The binder covered a largely hydrophobic surface of an IrrE N-terminal-like domain-containing protein, formed by several strands and an aromatic loop and bordered by charged residues. All structures and outcomes here are computed predictions, not laboratory measurements.

Target sequence: MEELEKLASQYGYKVLFFSPEFWGRAGVIDHVKKIIFVNAMADPITIKKVIYHELGHKDHNPANYDRLREKYELQANKAMLQNLVAEELKTVELQDFNILQFCQKYQLKESYYMDMLYSMLD

Starting 68-residue minibinder: QLADYYMKKLSKKERIEIAKSMINLIKEYDPELAKKLEGSGPESIEFYRSFLKDNFGINLEDIEEDEQ

The two are predicted to dock like this:
Amino acid sequence: MEELEKLASQYGYKVLFFSPEFWGRAGVIDHVKKIIFVNAMADPITIKKVIYHELGHKDHNPANYDRLREKYELQANKAMLQNLVAEELKTVELQDFNILQFCQKYQLKESYYMDMLYSMLD
Amino acid sequence: QLADYYMKKLSKKERIEIAKSMINLIKEYDPELAKKLEGSGPESIEFYRSFLKDNFGINLEDIEEDEQ
Repeated sequence: MEELEKLASQYGYKVLFFSPEFWGRAGVIDHVKKIIFVNAMADPITIKKVIYHELGHKDHNPANYDRLREKYELQANKAMLQNLVAEELKTVELQDFNILQFCQKYQLKESYYMDMLYSMLD
Repeated sequence: QLADYYMKKLSKKERIEIAKSMINLIKEYDPELAKKLEGSGPESIEFYRSFLKDNFGINLEDIEEDEQ
């Protein structure tokens, strides 16, 4: 948790939590005030994924979000994945990286992420 | 809790600004929830009051004063 707040702070972002009682969304980013809002009831793995995902939006223009929604979400998911892979490779050698175990560990849908992972590890 | 470690470090003015940020994001991404926050009936006003208090530790009057 502290490491993720430090990463967000490097880009000028604060991480704040909100009550899921009022809003069930996992997370959202405010580009103007530089805040990443995170659902307070998420488990630690989900919190990490949300923070990396929302940081993937840091260079996106909010005015274009409705028009470019699918593209921006794909880019944010890829940015999240790059950060998770980089973390894993600090302790696991590339030749020992197991894609299926990695997806299971981080609760990632294999059908969606498999091609991205092959591309990153190539 | 929403009157947690991070909110306790912020001034009331800062908490009001953060509340306005979240309300704007709700209006953009969840129109049904925004409608519930913006309703003029007693249930909607109480929901909005609870939202401000529980998440940001502020009163509805604090928002109204800041807008003047």

Binder helix 1 lay against target Glu5 and Phe17, helix 2 ran across target Leu16, Trp23, Val28 and Phe37, and helix 4 surrounded target Phe22.

When Y29E, L33F and F51Y were introduced into the starting design, predicted binding was weakened. The original side chains had touched target Arg25, Val28 and Tyr65 (Tyr29), Trp23 (Leu33) and Phe22 (Phe51). The variant could not be placed reliably, leaving the responsible edit unknown.

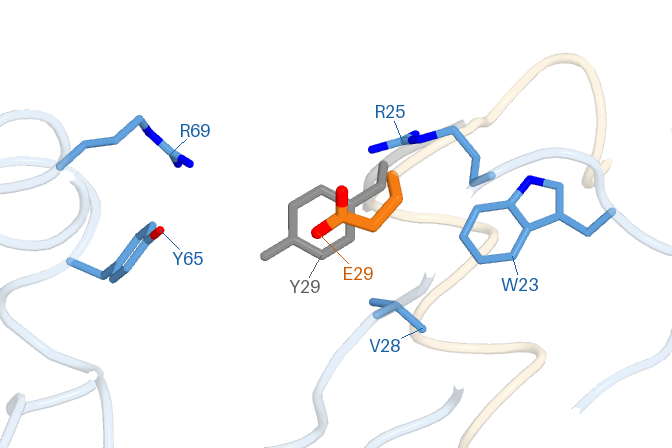
Y29E near target Arg25, Val28 and Tyr65, with the old side chain gray, the new one orange and target residues blue. Dashes in these pictures mark polar contacts in a single prediction; a bond that most other predictions lack is treated as absent in the text.

With L2H, Y6I and E17D introduced, predicted affinity held steady. Ile6 exchanged contacts with target Glu5 and Phe17, including a hydrogen bond, for packing against Leu16. His2 added target Met1, and Asp17 made a backbone hydrogen bond to target Lys33. Gains and losses may have cancelled, and the starting design was retained.

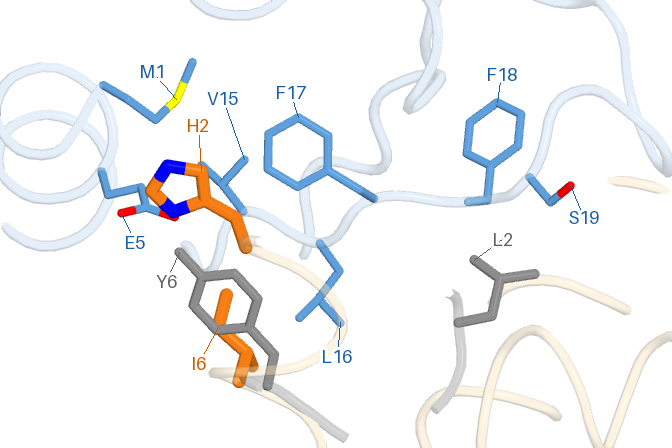
Y6I and L2H near target Met1, Glu5, Leu16 and Phe17.

With S21E and D30H in place, the binder was predicted to fall far short of the starting design. Binder Ser21 had hydrogen-bonded to target Asp30, and binder Asp30 to target Trp23. No dependable pose emerged, although a glutamate beside the target's aspartate would plausibly be repelled.

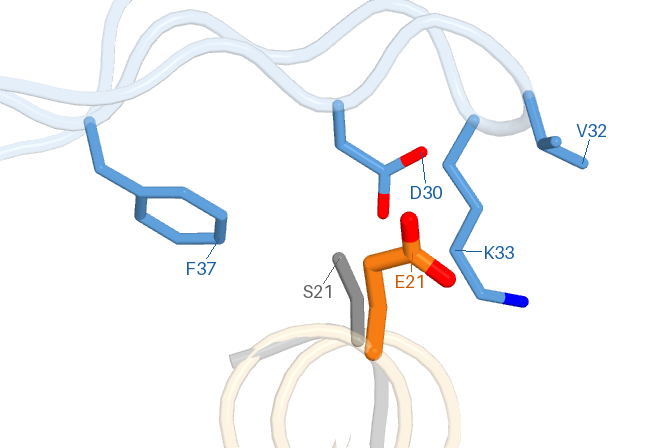
S21E, overlaid on the earlier design's pose, near target Asp30, Lys33 and Phe37.

Our calculations indicated that I26L with Y29F disfavored complex formation. Ile26 had rested against target Trp23, and Tyr29 against target Arg25, Val28 and Tyr65. Both edits were conservative, yet the binder's placement became uncertain.

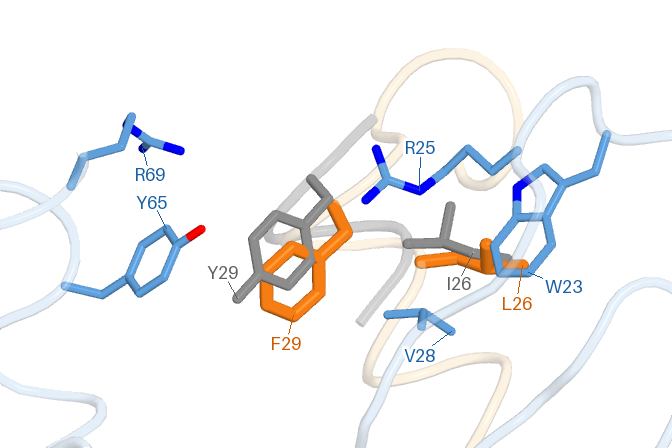
Y29F and I26L near target Trp23, Arg25, Val28 and Tyr65.

Against the starting design, the variant carrying M22I and N55Y lost heavily on predicted affinity. Met22 had fitted among target Phe18, Trp23 and Phe37, while Asn55 hydrogen-bonded to the backbone of target Ser19. Branched or bulky replacements may suit these sites poorly, but there was no reliable pose to examine.

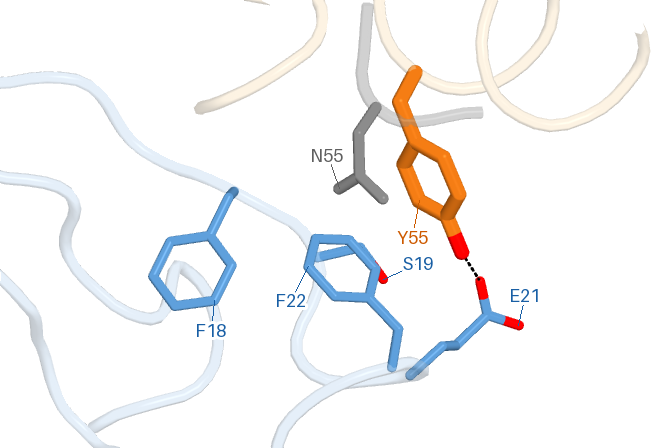
N55Y near target Phe18, Ser19, Glu21 and Phe22.

Once S50R and K53R were made in helix 4, the binder was predicted to bind more tightly. Arg50 preserved the serine's contact with target Phe22 and added a salt bridge to target Glu21, whereas position 53 made no steady contact. Added positive charge may have offset repulsion between that glutamate and binder Asp54. Both edits were carried forward.

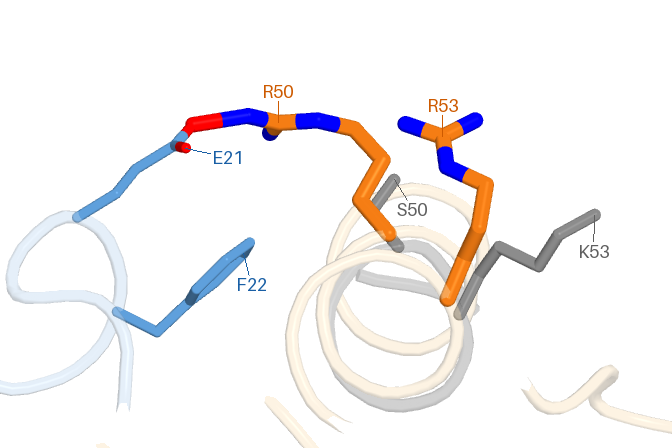
S50R and K53R with target Glu21 and Phe22.

When Y29F alone was introduced into the best design so far, modelled binding was weakened. The ring still met target Arg25 and Val28 but no longer reached Tyr65, suggesting that the hydroxyl usefully extended this helix 2 side chain.

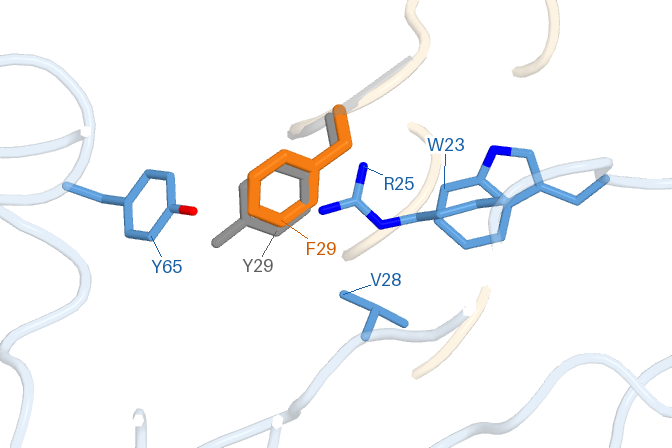
Y29F near target Trp23, Arg25, Val28 and Tyr65.

With L10Y introduced, computed affinity rose. Leu10, in the loop after helix 1, had only grazed target Lys14, whereas Tyr10 settled against target Leu16. Binder Tyr6 also gained a hydrogen bond to the backbone of target Phe17. The larger ring probably covered the strand better, and the edit was kept.

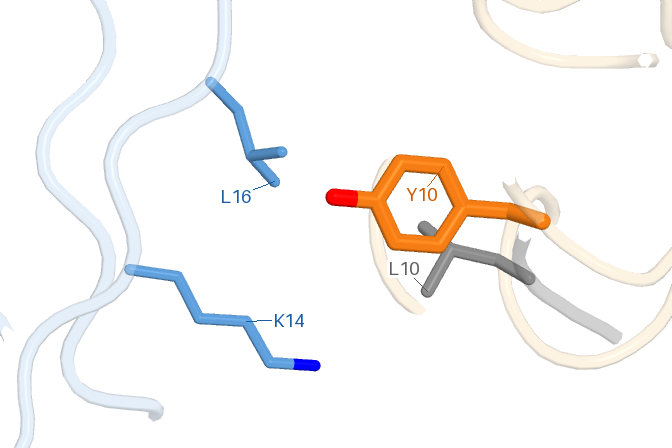
L10Y near target Lys14 and Leu16.

With I18V, L25H and F51A in place, the modelled binder greatly underperformed the best design so far. Val18 and Ala51 kept their predecessors' partners, while His25 gained a hydrogen bond to target Asp30 but lost target Ile29 and Phe37. Binder Phe47 also left target Phe22, and the Arg50 salt bridge disappeared. One polar bond apparently could not compensate for thinner hydrophobic packing.

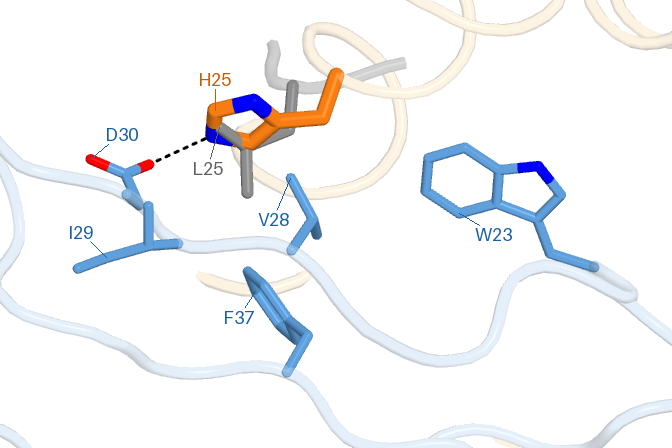
L25H near target Trp23, Val28, Ile29, Asp30 and Phe37.

Our calculations indicated that S21A, L33A and Y48R together disfavored complex formation. Ala21 lost the hydrogen bond to target Asp30, and Ala33 scarcely reached target Trp23. Position 48 had no stable target contact before or after, so any effect there was presumably indirect.

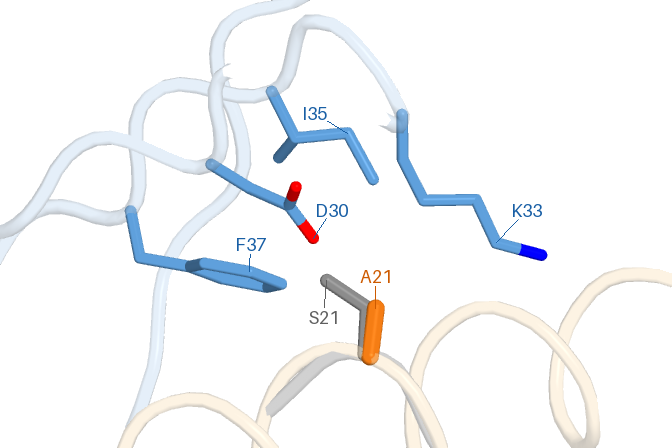
S21A near target Asp30, Lys33, Ile35 and Phe37.

Against the best design so far, S21A alone tied on predicted affinity and was not kept. Ala21 still touched target Phe37 without the hydrogen bond to target Asp30. That bond therefore seemed dispensable, and its loss alone did not explain the preceding result.

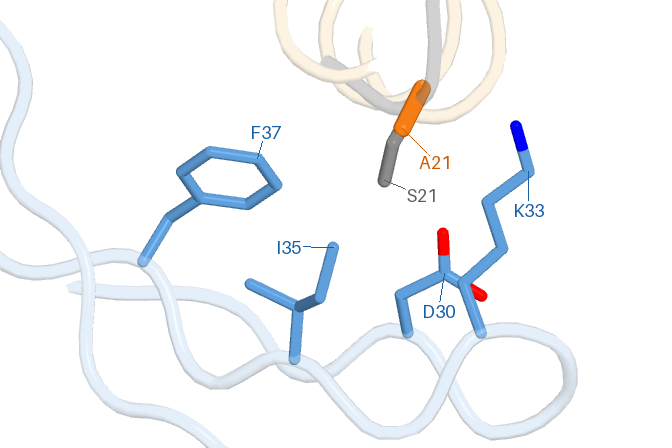
S21A with target Asp30, Lys33, Ile35 and Phe37.

Once E65K was made, the binder was predicted to bind about as before. Neither side chain at this helix 5 position engaged the target steadily, and the charge reversal was set aside.

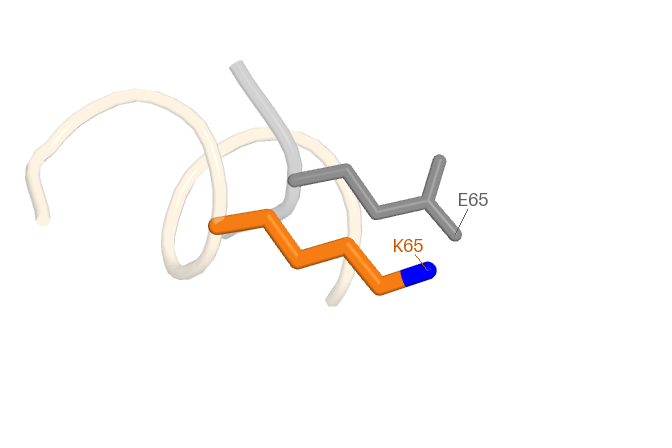
E65K, with no target residue close enough to be drawn.

When R50L was introduced, predicted binding was essentially unchanged. Leu50 lost the salt bridge to target Glu21 but stayed against target Phe22. The earlier gain may thus have reflected a larger side chain at position 50, or Arg53, more than the bridge itself. Arg50 was retained.

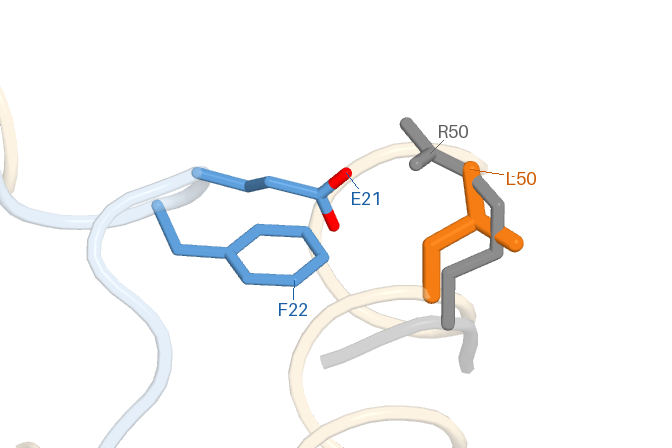
R50L near target Glu21 and Phe22.

With L25W, E28F and F51Y introduced, computed affinity fell sharply. Leu25 had nestled among target Trp23, Val28, Ile29, Asp30 and Phe37, Glu28 had brushed target Pro62, and Phe51 had met target Phe22. Tryptophan may have overfilled the leucine's site, but the variant's position was too uncertain to tell.

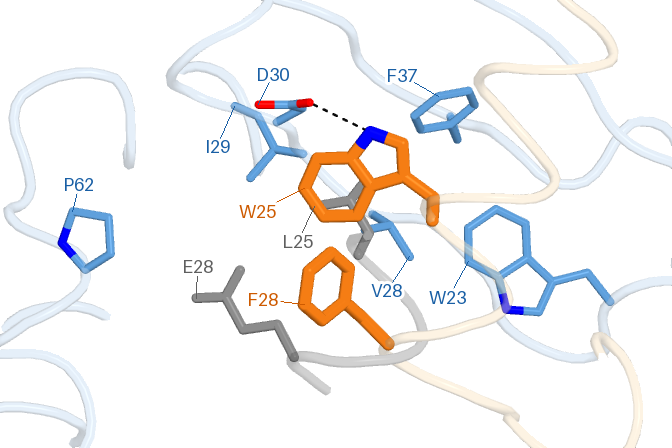
L25W and E28F near target Trp23, Val28, Phe37 and Pro62.

With A3I, S21A and L33A in place, the binder was predicted to outperform the best design so far. Ala3 had made no steady contact, but Ile3 reached target Phe17, Phe18, Ser19 and Ala40, and binder Lys9 gained a salt bridge to target Glu5. The new alanines hardly touched the target. Closer engagement of helix 1 was a plausible explanation, although A3I was not tested alone. All three edits were carried forward.

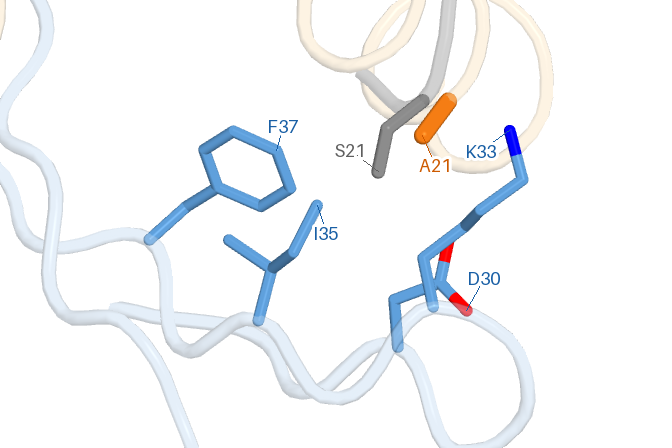
S21A beside target Asp30, Lys33, Ile35 and Phe37.

Our calculations indicated that K9G disfavored complex formation. The salt bridge to target Glu5 vanished, and binder Ile3 lost target Phe17, Phe18 and Ser19. Besides removing a charge, glycine may have loosened helix 1.

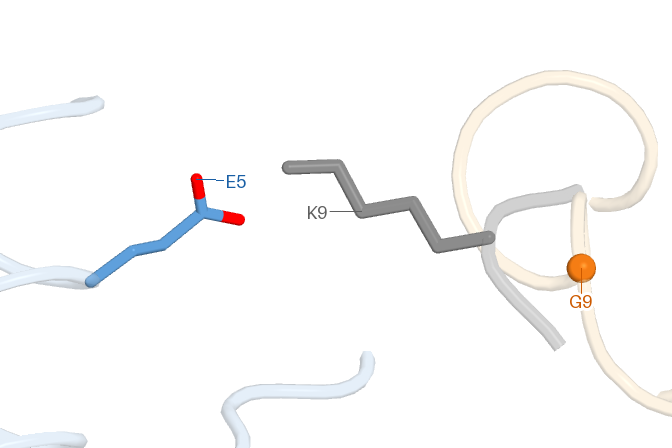
K9G near target Glu5.

Against the best design so far, the variant carrying I3V, K8S and E65K won on predicted affinity. Val3 kept target Phe17 and Phe18 but gave up Ser19 and Ala40, while positions 8 and 65 remained without steady contacts. Binder Met7 gained target Leu16, and binder Tyr29 regained target Arg25, but other packing was lost. The contacts did not clearly explain the gain, and the edits were kept together.

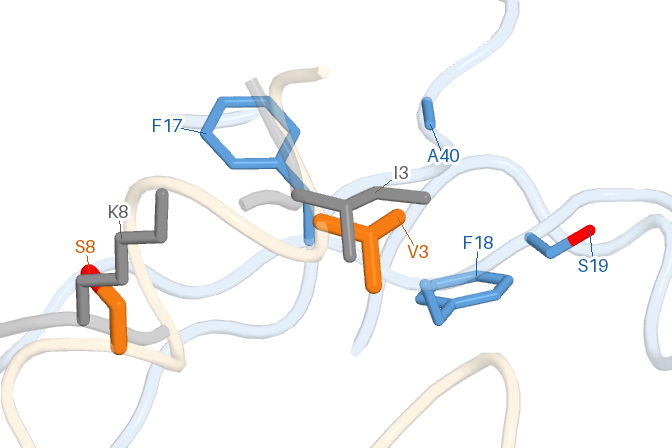
I3V and K8S with target Phe17, Phe18, Ser19 and Ala40.

Once F47E was made in helix 4, the binder was predicted to bind far more loosely. Glu47 still touched target Phe22, but binder Arg50 lost that ring, and the Lys9 salt bridge broke. A carboxylate was probably a poor substitute for an aromatic partner, particularly near target Glu21.

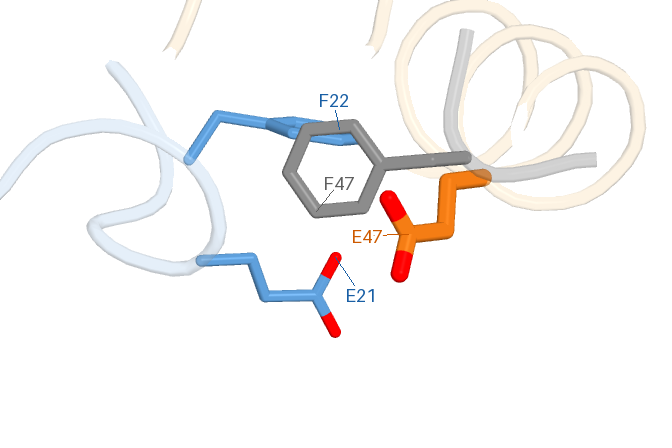
F47E near target Glu21 and Phe22.

The best design overall carried A3V, K8S, L10Y, S21A, L33A, S50R, K53R and E65K. It had a confidently modelled interface and was predicted to bind far better than the starting design.

Final sequence: QLVDYYMSKYSKKERIEIAKAMINLIKEYDPEAAKKLEGSGPESIEFYRRFLRDNFGINLEDIEKDEQ

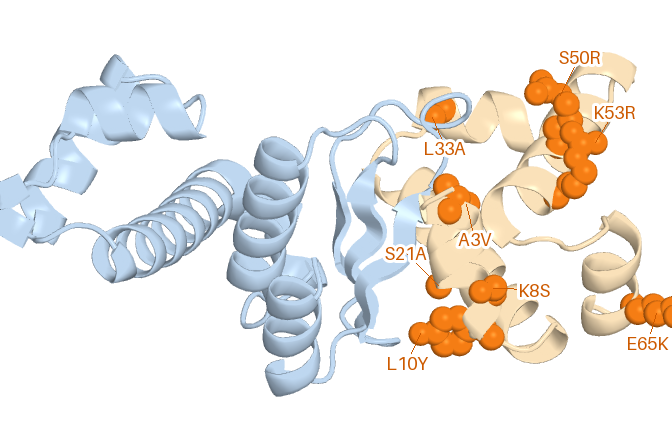
The final complex, with the target pale blue, the binder pale orange and side chains that differ from the start as orange spheres.

The predictions favored broad hydrophobic coverage of this target. On binder helix 2, that meant Ile18, Met22, Leu25 and Ile26 over target Leu16, Phe18, Trp23, Val28 and Phe37, with tyrosine preferred to phenylalanine at position 29. A branched hydrophobic residue at binder position 3 and tyrosine at position 10 extended coverage along the target strand, while binder Phe47 and Phe51 flanked target Phe22. At the edges, binder Lys9 complemented target Glu5, position 50 accepted arginine or leucine, and position 21 accepted serine or alanine.

The predictions argued directly against glutamate at binder position 47 and glycine at position 9. Combined edits gave less certain warnings against an acid at position 21, polar or oversized residues at position 25, and replacing binder Met22, Asp30, Phe51 or Asn55.